Computed single mutations in a nanobody against a bacterial Hpt domain

The target is a bacterial Hpt (histidine phosphotransfer) domain, a helical protein of a family that relays phosphoryl groups in signalling. The binder is a nanobody. Structures and outcomes alike are computed: they reflect how good each interface is predicted to be, and no experiment supports them. Residues are numbered sequentially along each chain.

Target sequence: MDELHWNREFALDQSGNDEEMLKELLELFHSSSGSDLERIKAAVAASDPEGLMQAAHSMKGAAASLGIEGVRSLAEELEKTGRQGGIAATADVARLDALLALAVSLDLR

Starting nanobody: QVKLEESGGGLVQAGGSLRLSCAASGSIFLIYQMGWFRQAPGKEREFVADIEVYEGDTYYADSVKGRFTIYRDNYKNTVYLQMNSLKPEDTAVYYCNAELLFGLGQYWGQGTQVTVSS

Predicted complex (target, then binder):
Amino acid sequence: MDELHWNREFALDQSGNDEEMLKELLELFHSSSGSDLERIKAAVAASDPEGLMQAAHSMKGAAASLGIEGVRSLAEELEKTGRQGGIAATADVARLDALLALAVSLDLR
Amino acid sequence: QVKLEESGGGLVQAGGSLRLSCAASGSIFLIYQMGWFRQAPGKEREFVADIEVYEGDTYYADSVKGRFTIYRDNYKNTVYLQMNSLKPEDTAVYYCNAELLFGLGQYWGQGTQVTVSS
């Protein structure tokens, strides 16, 4: 099933209708979201809600800019959890990891 | 790169109002969040308000809630800070800030002076 809910038309519009620019932005998303995922895992391991909030905030912005709704919405949930002083459940981190793995193929479409 | 230009500062009596503007130019498609910080003489720079570009969510320091409103013009890449019920304690240089996507950093404006006389 399409768990990413990617809005390609929105992402292309954000890229100025430039397919090469869109591809470059998707590569930036993959690299930065990979880094943000590692920061999320580290924050959970350290029981660091502020670190969770900051990493999830970064990932949410990147996903929102490219219309990757599945990642955006889950990152938003994690950001809110961290802002309230909580720590993400292991299942939510695993689901985010799986979504990001699916997102690797977006620049092939 | 991103360039931020603030305007709208000035001298106002306590109880009065001012509206600050921050116009962004350059690589504006990378901007995720814009906001305002302020620094009074002899104090550390402190957060005032920000707005997320895509979600529109706003956040305020407790000291300004209910008095200040941040909002964004959809077409001009400009963020405004409406400051009502101004107090002498609001006297500071106000700085516009933009946070970029993908961990690419932040940009700051040069600042605009707001002076609230008692």

In the starting model, all three binder loops (CDRs) meet a helical face of the target. In CDR3, Phe102 sits among target residues Leu28, Phe29, Ser32, Ala62 and Leu66, while Leu101 rests against Gly61 and Ser65. In CDR1, Phe29 touches target Leu25, Tyr32 covers His57 and Gly61, and Gln33 hydrogen-bonds to His57. CDR2 brings charge: Glu52 forms a salt bridge with target Lys60 and Glu55 another with Arg72, though these acids also lie near target Glu79 and Glu76, respectively. Asp57 is close to Glu76 as well. Tyr54 packs against Phe10, Ala64 and Ser65 and hydrogen-bonds to Gln14, and Tyr59 lies on Arg83. Each step below makes one mutation in the best design so far.

1. Step 1 is Tyr54→Lys in CDR2, and it is inferior by the score, so the starting design is retained. Tyr54 packs against target Phe10, Ala64 and Ser65 and hydrogen-bonds to Gln14. Lys54 keeps only faint contact with Gln14 and Ser65, and neighbouring Glu55 loses its salt bridge with Arg72. A likely reason is that a flexible, charged chain cannot replace the packing surface of an aromatic ring.

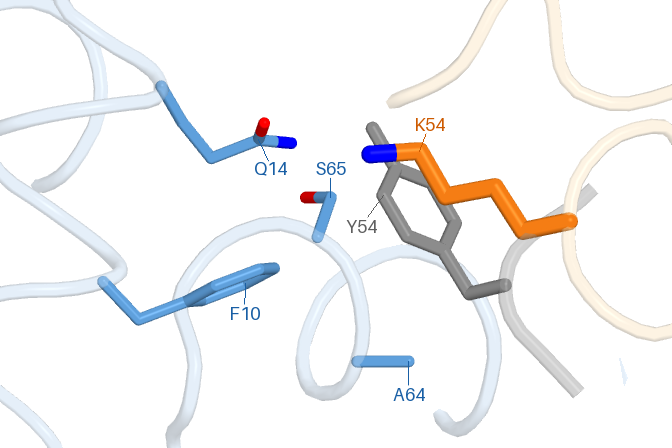
Close-up of Tyr54→Lys, with the old side chain in gray, the new one in orange and target residues Phe10, Gln14, Ala64 and Ser65 in blue. Only one of the repeated predictions is pictured each time, with dashes for its possible hydrogen bonds; the discussion ignores those that don't recur across predictions.

2. Step 2 is Phe102→Ile in CDR3, for which a large loss in affinity is predicted; the starting design still stands. Phe102 fills a mostly greasy patch formed by target Leu28, Phe29, Ser32, Ala62 and Leu66. With Ile102 the model no longer settles on a credible placement of the binder, so its individual contacts cannot be read. Isoleucine is also hydrophobic, but it is smaller and has no ring, which probably leaves the patch poorly filled.

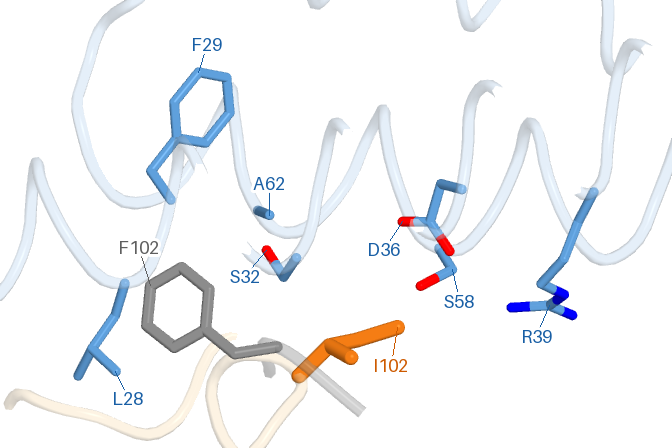
Close-up of Phe102→Ile with target residues Leu28, Phe29, Ser32, Asp36, Arg39, Ser58 and Ala62.

3. Step 3 returns to CDR2 with Tyr54→Gln, and predicted affinity falls; the mutation is not carried forward. Gln54 is polar and could in principle hydrogen-bond, yet it only grazes target Gln14, Ala64 and Ser65, and the tyrosine's hydrogen bond to Gln14 is gone. Glu55 also loses its packing on Arg72. As with lysine, the missing aromatic surface is the plausible cause.

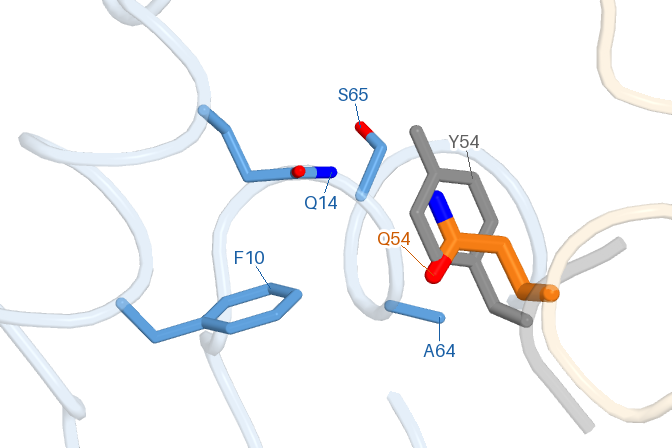
Close-up of Tyr54→Gln with target residues Phe10, Gln14, Ala64 and Ser65.

4. Step 4 is Tyr32→Asn in CDR1. It is superior by the score and becomes the best design so far. Tyr32 lies against target His57 and Gly61; Asn32 is much smaller and makes only light contact with the same two residues. The gain therefore comes with less contact, not more. One inference is that a compact polar side chain suits this spot better than a bulky ring, although the contacts alone do not show why.

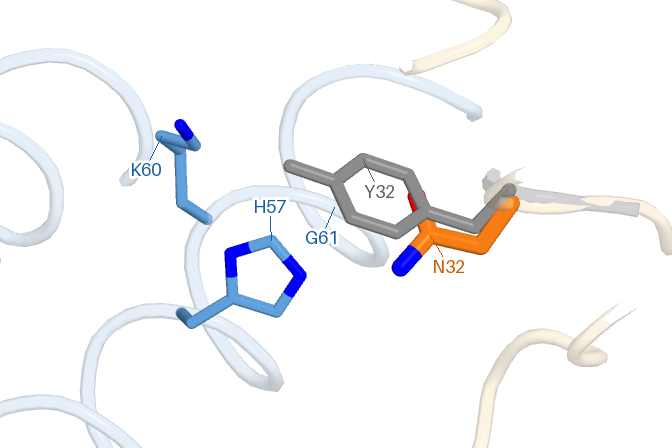
Close-up of Tyr32→Asn with target residues His57, Lys60 and Gly61.

5. Step 5 is Asn32→His, at the position just changed, and it is expected to reduce affinity. Asn32 is kept. His32 packs more firmly on target His57 than asparagine does, but loses the light touch on Gly61. Closer packing thus brings no benefit here. Histidine, like the original tyrosine, puts a ring at this position, and both score below the smaller asparagine, which fits the idea that bulk is unwelcome.

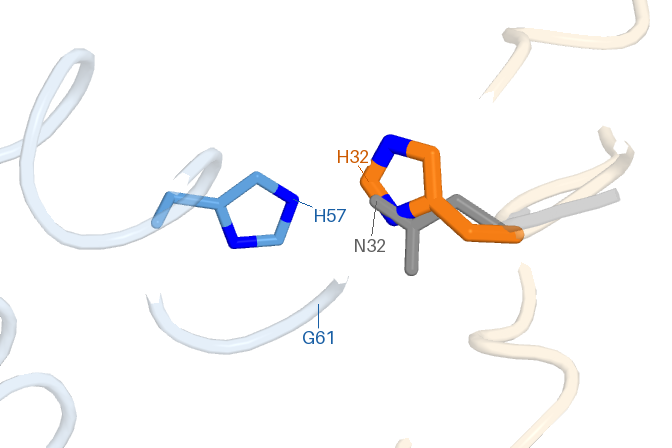
Close-up of Asn32→His with target residues His57 and Gly61.

6. Step 6 is Leu30→Met in CDR1, and the prediction is essentially unchanged, so Leu30 remains. This leucine sits at the edge of the interface, where it just reaches target Leu25. Met30 makes no lasting contact with the target. Exchanging one hydrophobic side chain for another of similar size has little to disturb here, which probably explains the flat result.

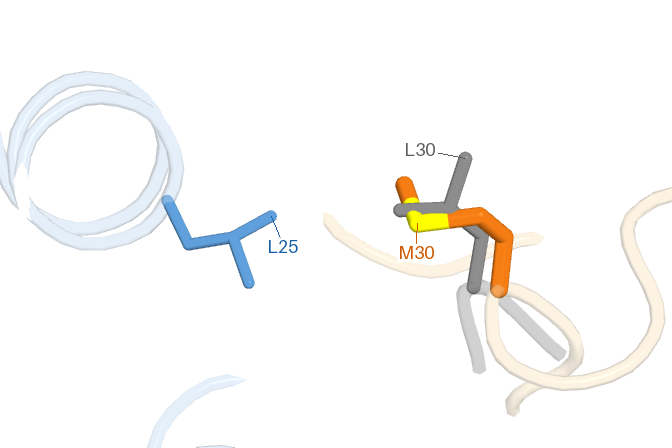
Close-up of Leu30→Met with target residue Leu25.

7. Step 7 is Phe102→Leu in CDR3, and predicted affinity falls sharply; Phe102 stays in the best design so far. The phenylalanine occupies the patch lined by target Leu28, Phe29, Ser32, Ala62 and Leu66. With Leu102, the binder again has no reliable modelled position. Leucine and isoleucine are both greasy and both fail by a wide margin, so hydrophobicity alone does not appear to be enough: the size and aromatic character of phenylalanine seem to matter.

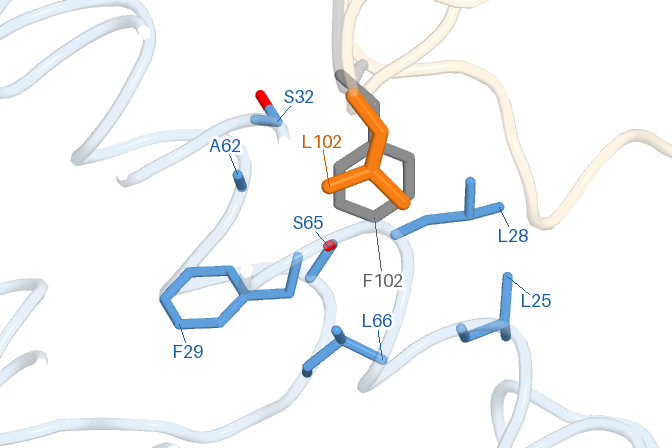
Close-up of Phe102→Leu with target residues Leu25, Leu28, Phe29, Ser32, Ala62, Ser65 and Leu66.

8. Step 8 is Glu55→Phe in CDR2, which brings a predicted loss, and Glu55 is retained. In the current design Glu55 packs on target Lys60 and forms a salt bridge with Arg72, while lying near the like-charged Glu76. Phe55 packs on Lys60, Ala64 and Arg72, and it escapes the repulsion from Glu76. It cannot, however, pair its charge with Arg72, and that loss probably outweighs the extra packing.

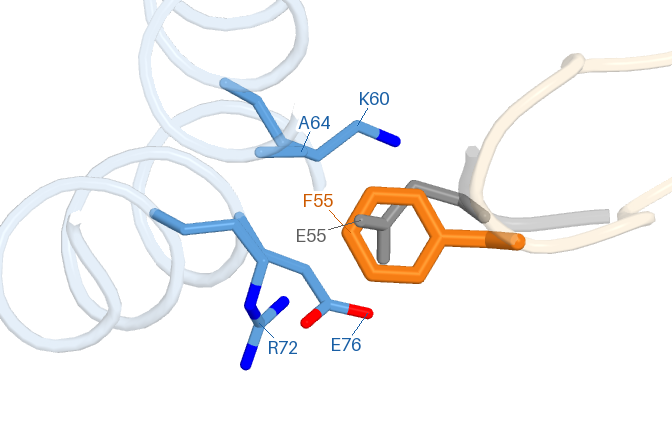
Close-up of Glu55→Phe with target residues Lys60, Ala64, Arg72 and Glu76.

9. Step 9 is Tyr59→Trp in CDR2, and the score barely moves; Tyr59 is kept. Both side chains pack on target Arg83, so one aromatic ring stands in for another against the same charged residue. Elsewhere, binder Phe29 loses its contact with target Leu25, with no clear cost to the prediction. The preserved packing on Arg83 is a reasonable explanation for the similar result.

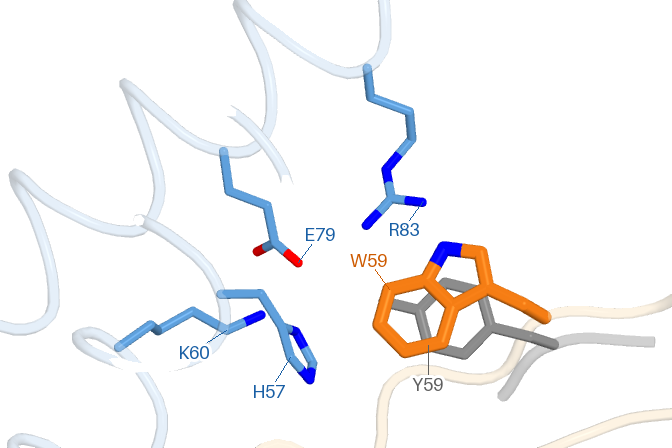
Close-up of Tyr59→Trp with target residues His57, Lys60, Glu79 and Arg83.

10. Step 10 is Tyr54→Pro in CDR2, and it is far inferior by the score. The best design so far keeps Tyr54, which hydrogen-bonds to target Gln14 and packs on Ala64 and Ser65. With Pro54 the model gives no dependable placement. Proline has neither the aromatic ring nor the hydroxyl of tyrosine, and it also restricts the backbone. That added constraint may be why it does much worse than lysine or glutamine did.

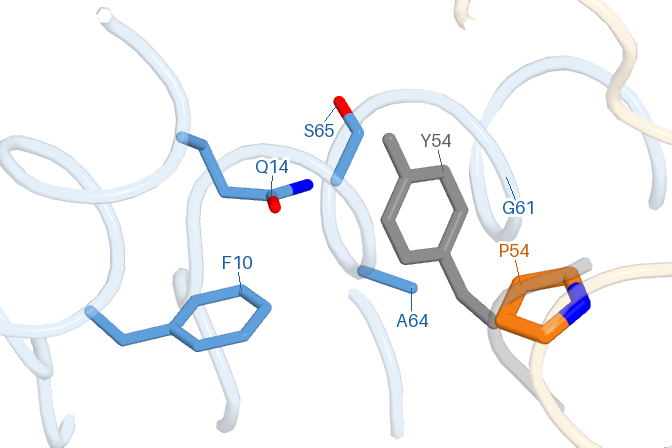
Close-up of Tyr54→Pro with target residues Phe10, Gln14, Gly61, Ala64 and Ser65.

11. Step 11 is Asp57→Met in CDR2, and predicted affinity holds about level, so Asp57 remains. The aspartate lies near target Glu76, where two negative charges should repel each other. Met57 removes that clash of charge but makes no steady contact of its own. Relief from repulsion may be offset by placing a greasy side chain where it finds nothing to pack against.

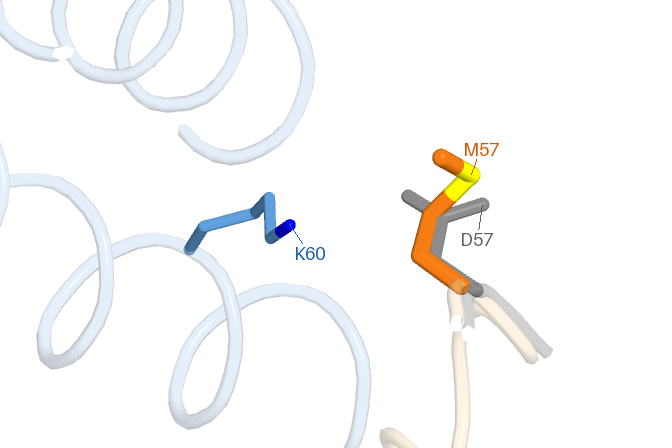
Close-up of Asp57→Met with target residue Lys60.

12. Step 12 is Leu30→Pro in CDR1, and a severe predicted loss follows; Leu30 stays. The contacts point the other way: Pro30 packs on target Leu25 and Ser65, where leucine scarcely reached Leu25, and binder Phe29 gains packing on target Leu28. The contacts therefore do not explain the result. Proline's rigid backbone may strain the loop, but that remains a guess.

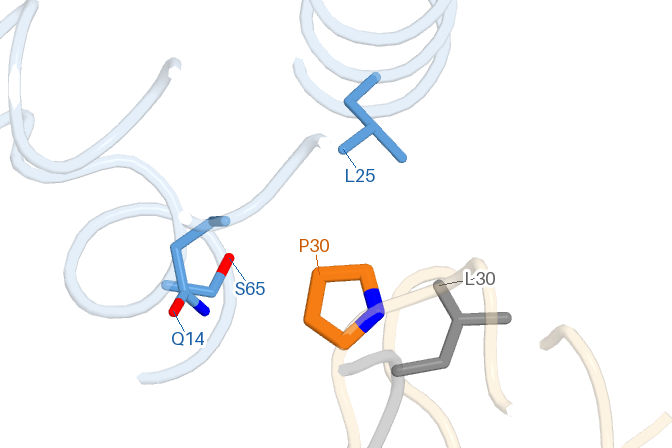
Close-up of Leu30→Pro with target residues Gln14, Leu25 and Ser65.

13. Step 13 is Asp57→Asn in CDR2. Predicted affinity rises, and Asn57 joins Asn32 in the best design so far. Asp57 sits near the like-charged target Glu76; Asn57 is almost the same size but neutral, and it lightly touches Lys60. Methionine also removed the charge without any clear gain, so neutrality alone is not a full account. Staying polar while losing the negative charge is the likelier advantage.

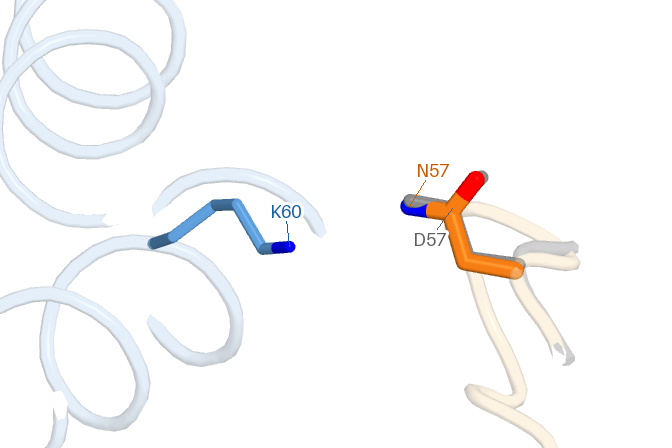
Close-up of Asp57→Asn with target residue Lys60.

14. Step 14 is Gln33→Asp in CDR1, and it is expected to enhance affinity; Asp33 is carried forward with Asn32 and Asn57. Gln33 hydrogen-bonds to target His57. Asp33 keeps a hydrogen bond to that histidine and packs on it too. An acidic side chain is a natural partner for histidine, particularly if the histidine carries a positive charge, and this may account for the improvement.

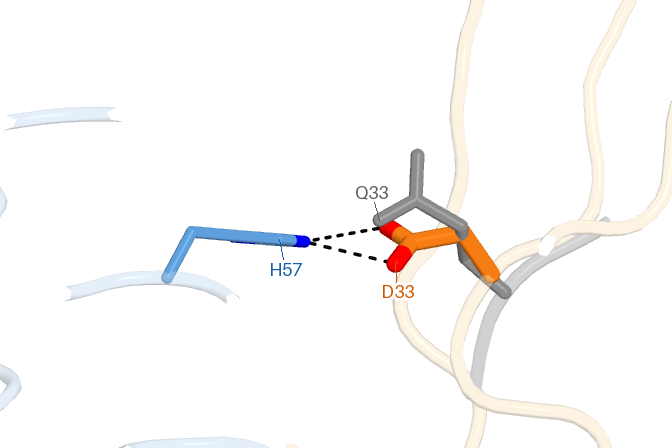
Close-up of Gln33→Asp with target residue His57.

15. Step 15 is Tyr59→Gln in CDR2, and it scores about the same as the best design so far, which keeps Tyr59. The tyrosine packs on target Arg83, whereas Gln59 hydrogen-bonds to it. One kind of contact seems to make up for the other. Together with the level result for tryptophan, this suggests that the position tolerates different side chains that can still engage Arg83.

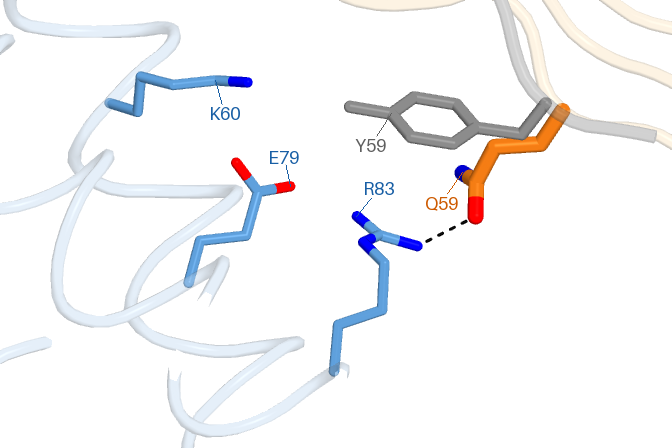
Close-up of Tyr59→Gln with target residues Lys60, Glu79 and Arg83.

16. Step 16 is Gln106→Asp in CDR3, and it leaves the prediction much as it was; Gln106 is kept. Neither glutamine nor aspartate makes a steady contact with the target. With no partner nearby, the added negative charge has little to act on directly, which fits the neutral outcome.

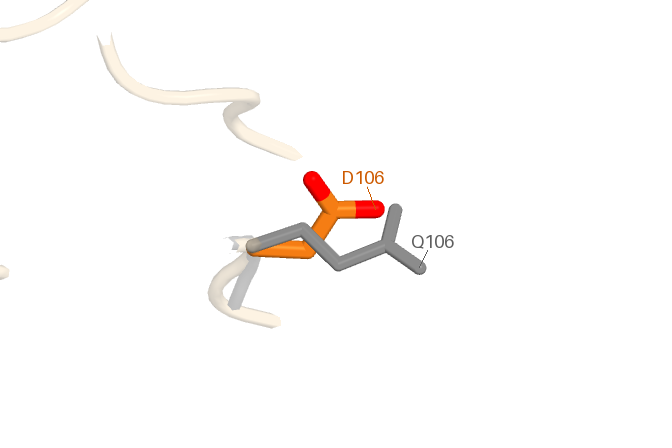
Close-up of Gln106→Asp, with no target residue close enough to be drawn.

The overall best design is the one reached at step 14, carrying Tyr32→Asn, Asp57→Asn and Gln33→Asp. It is far superior to the starting design by the score, and its interface is modelled with confidence.

Final nanobody: QVKLEESGGGLVQAGGSLRLSCAASGSIFLINDMGWFRQAPGKEREFVADIEVYEGNTYYADSVKGRFTIYRDNYKNTVYLQMNSLKPEDTAVYYCNAELLFGLGQYWGQGTQVTVSS

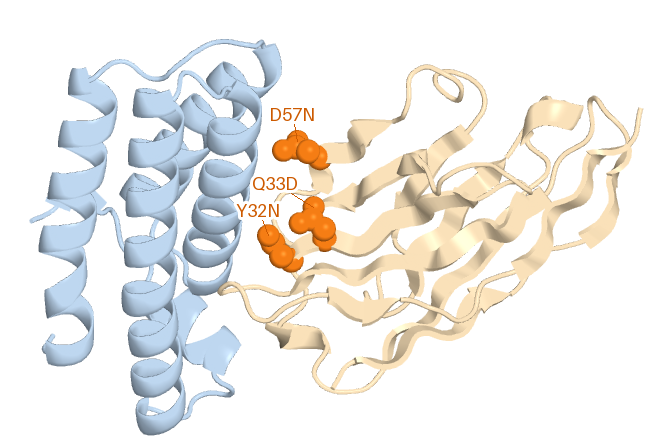
The whole final complex, with the target in pale blue, the binder in pale orange and the side chains that differ from the start shown as orange spheres.

What this target wants from a binder, as far as the predictions show, is one well-filled greasy patch surrounded by matched polar and charged contacts. At position 102, they favor phenylalanine against target Leu28, Phe29, Ser32, Ala62 and Leu66; the smaller leucine and isoleucine are both to be avoided. At position 54, they favor tyrosine, which combines packing on Ser65 with a hydrogen bond to Gln14. Lysine and glutamine weaken the prediction there, and proline does so severely.

Around the target's basic residues, acids are useful when they find a partner. Glu55 pairs with Arg72, and phenylalanine is a poor substitute. Glu52 pairs with Lys60 and Leu101 rests on Gly61 and Ser65, but neither was varied, so their importance is untested. At position 33, aspartate facing His57 is preferred to glutamine. At position 57, near Glu76, the predictions favor neutral, polar asparagine over aspartate, while methionine offers no clear gain.

Close to His57 and Gly61, position 32 favors small, polar asparagine over tyrosine or histidine, a reminder that more contact is not always better. Position 59 is tolerant, provided the side chain can still meet Arg83. At position 30, leucine and methionine are equivalent, but proline is best avoided, even though its contacts look good. Position 106 lies away from the target, and the one change tried there made little difference.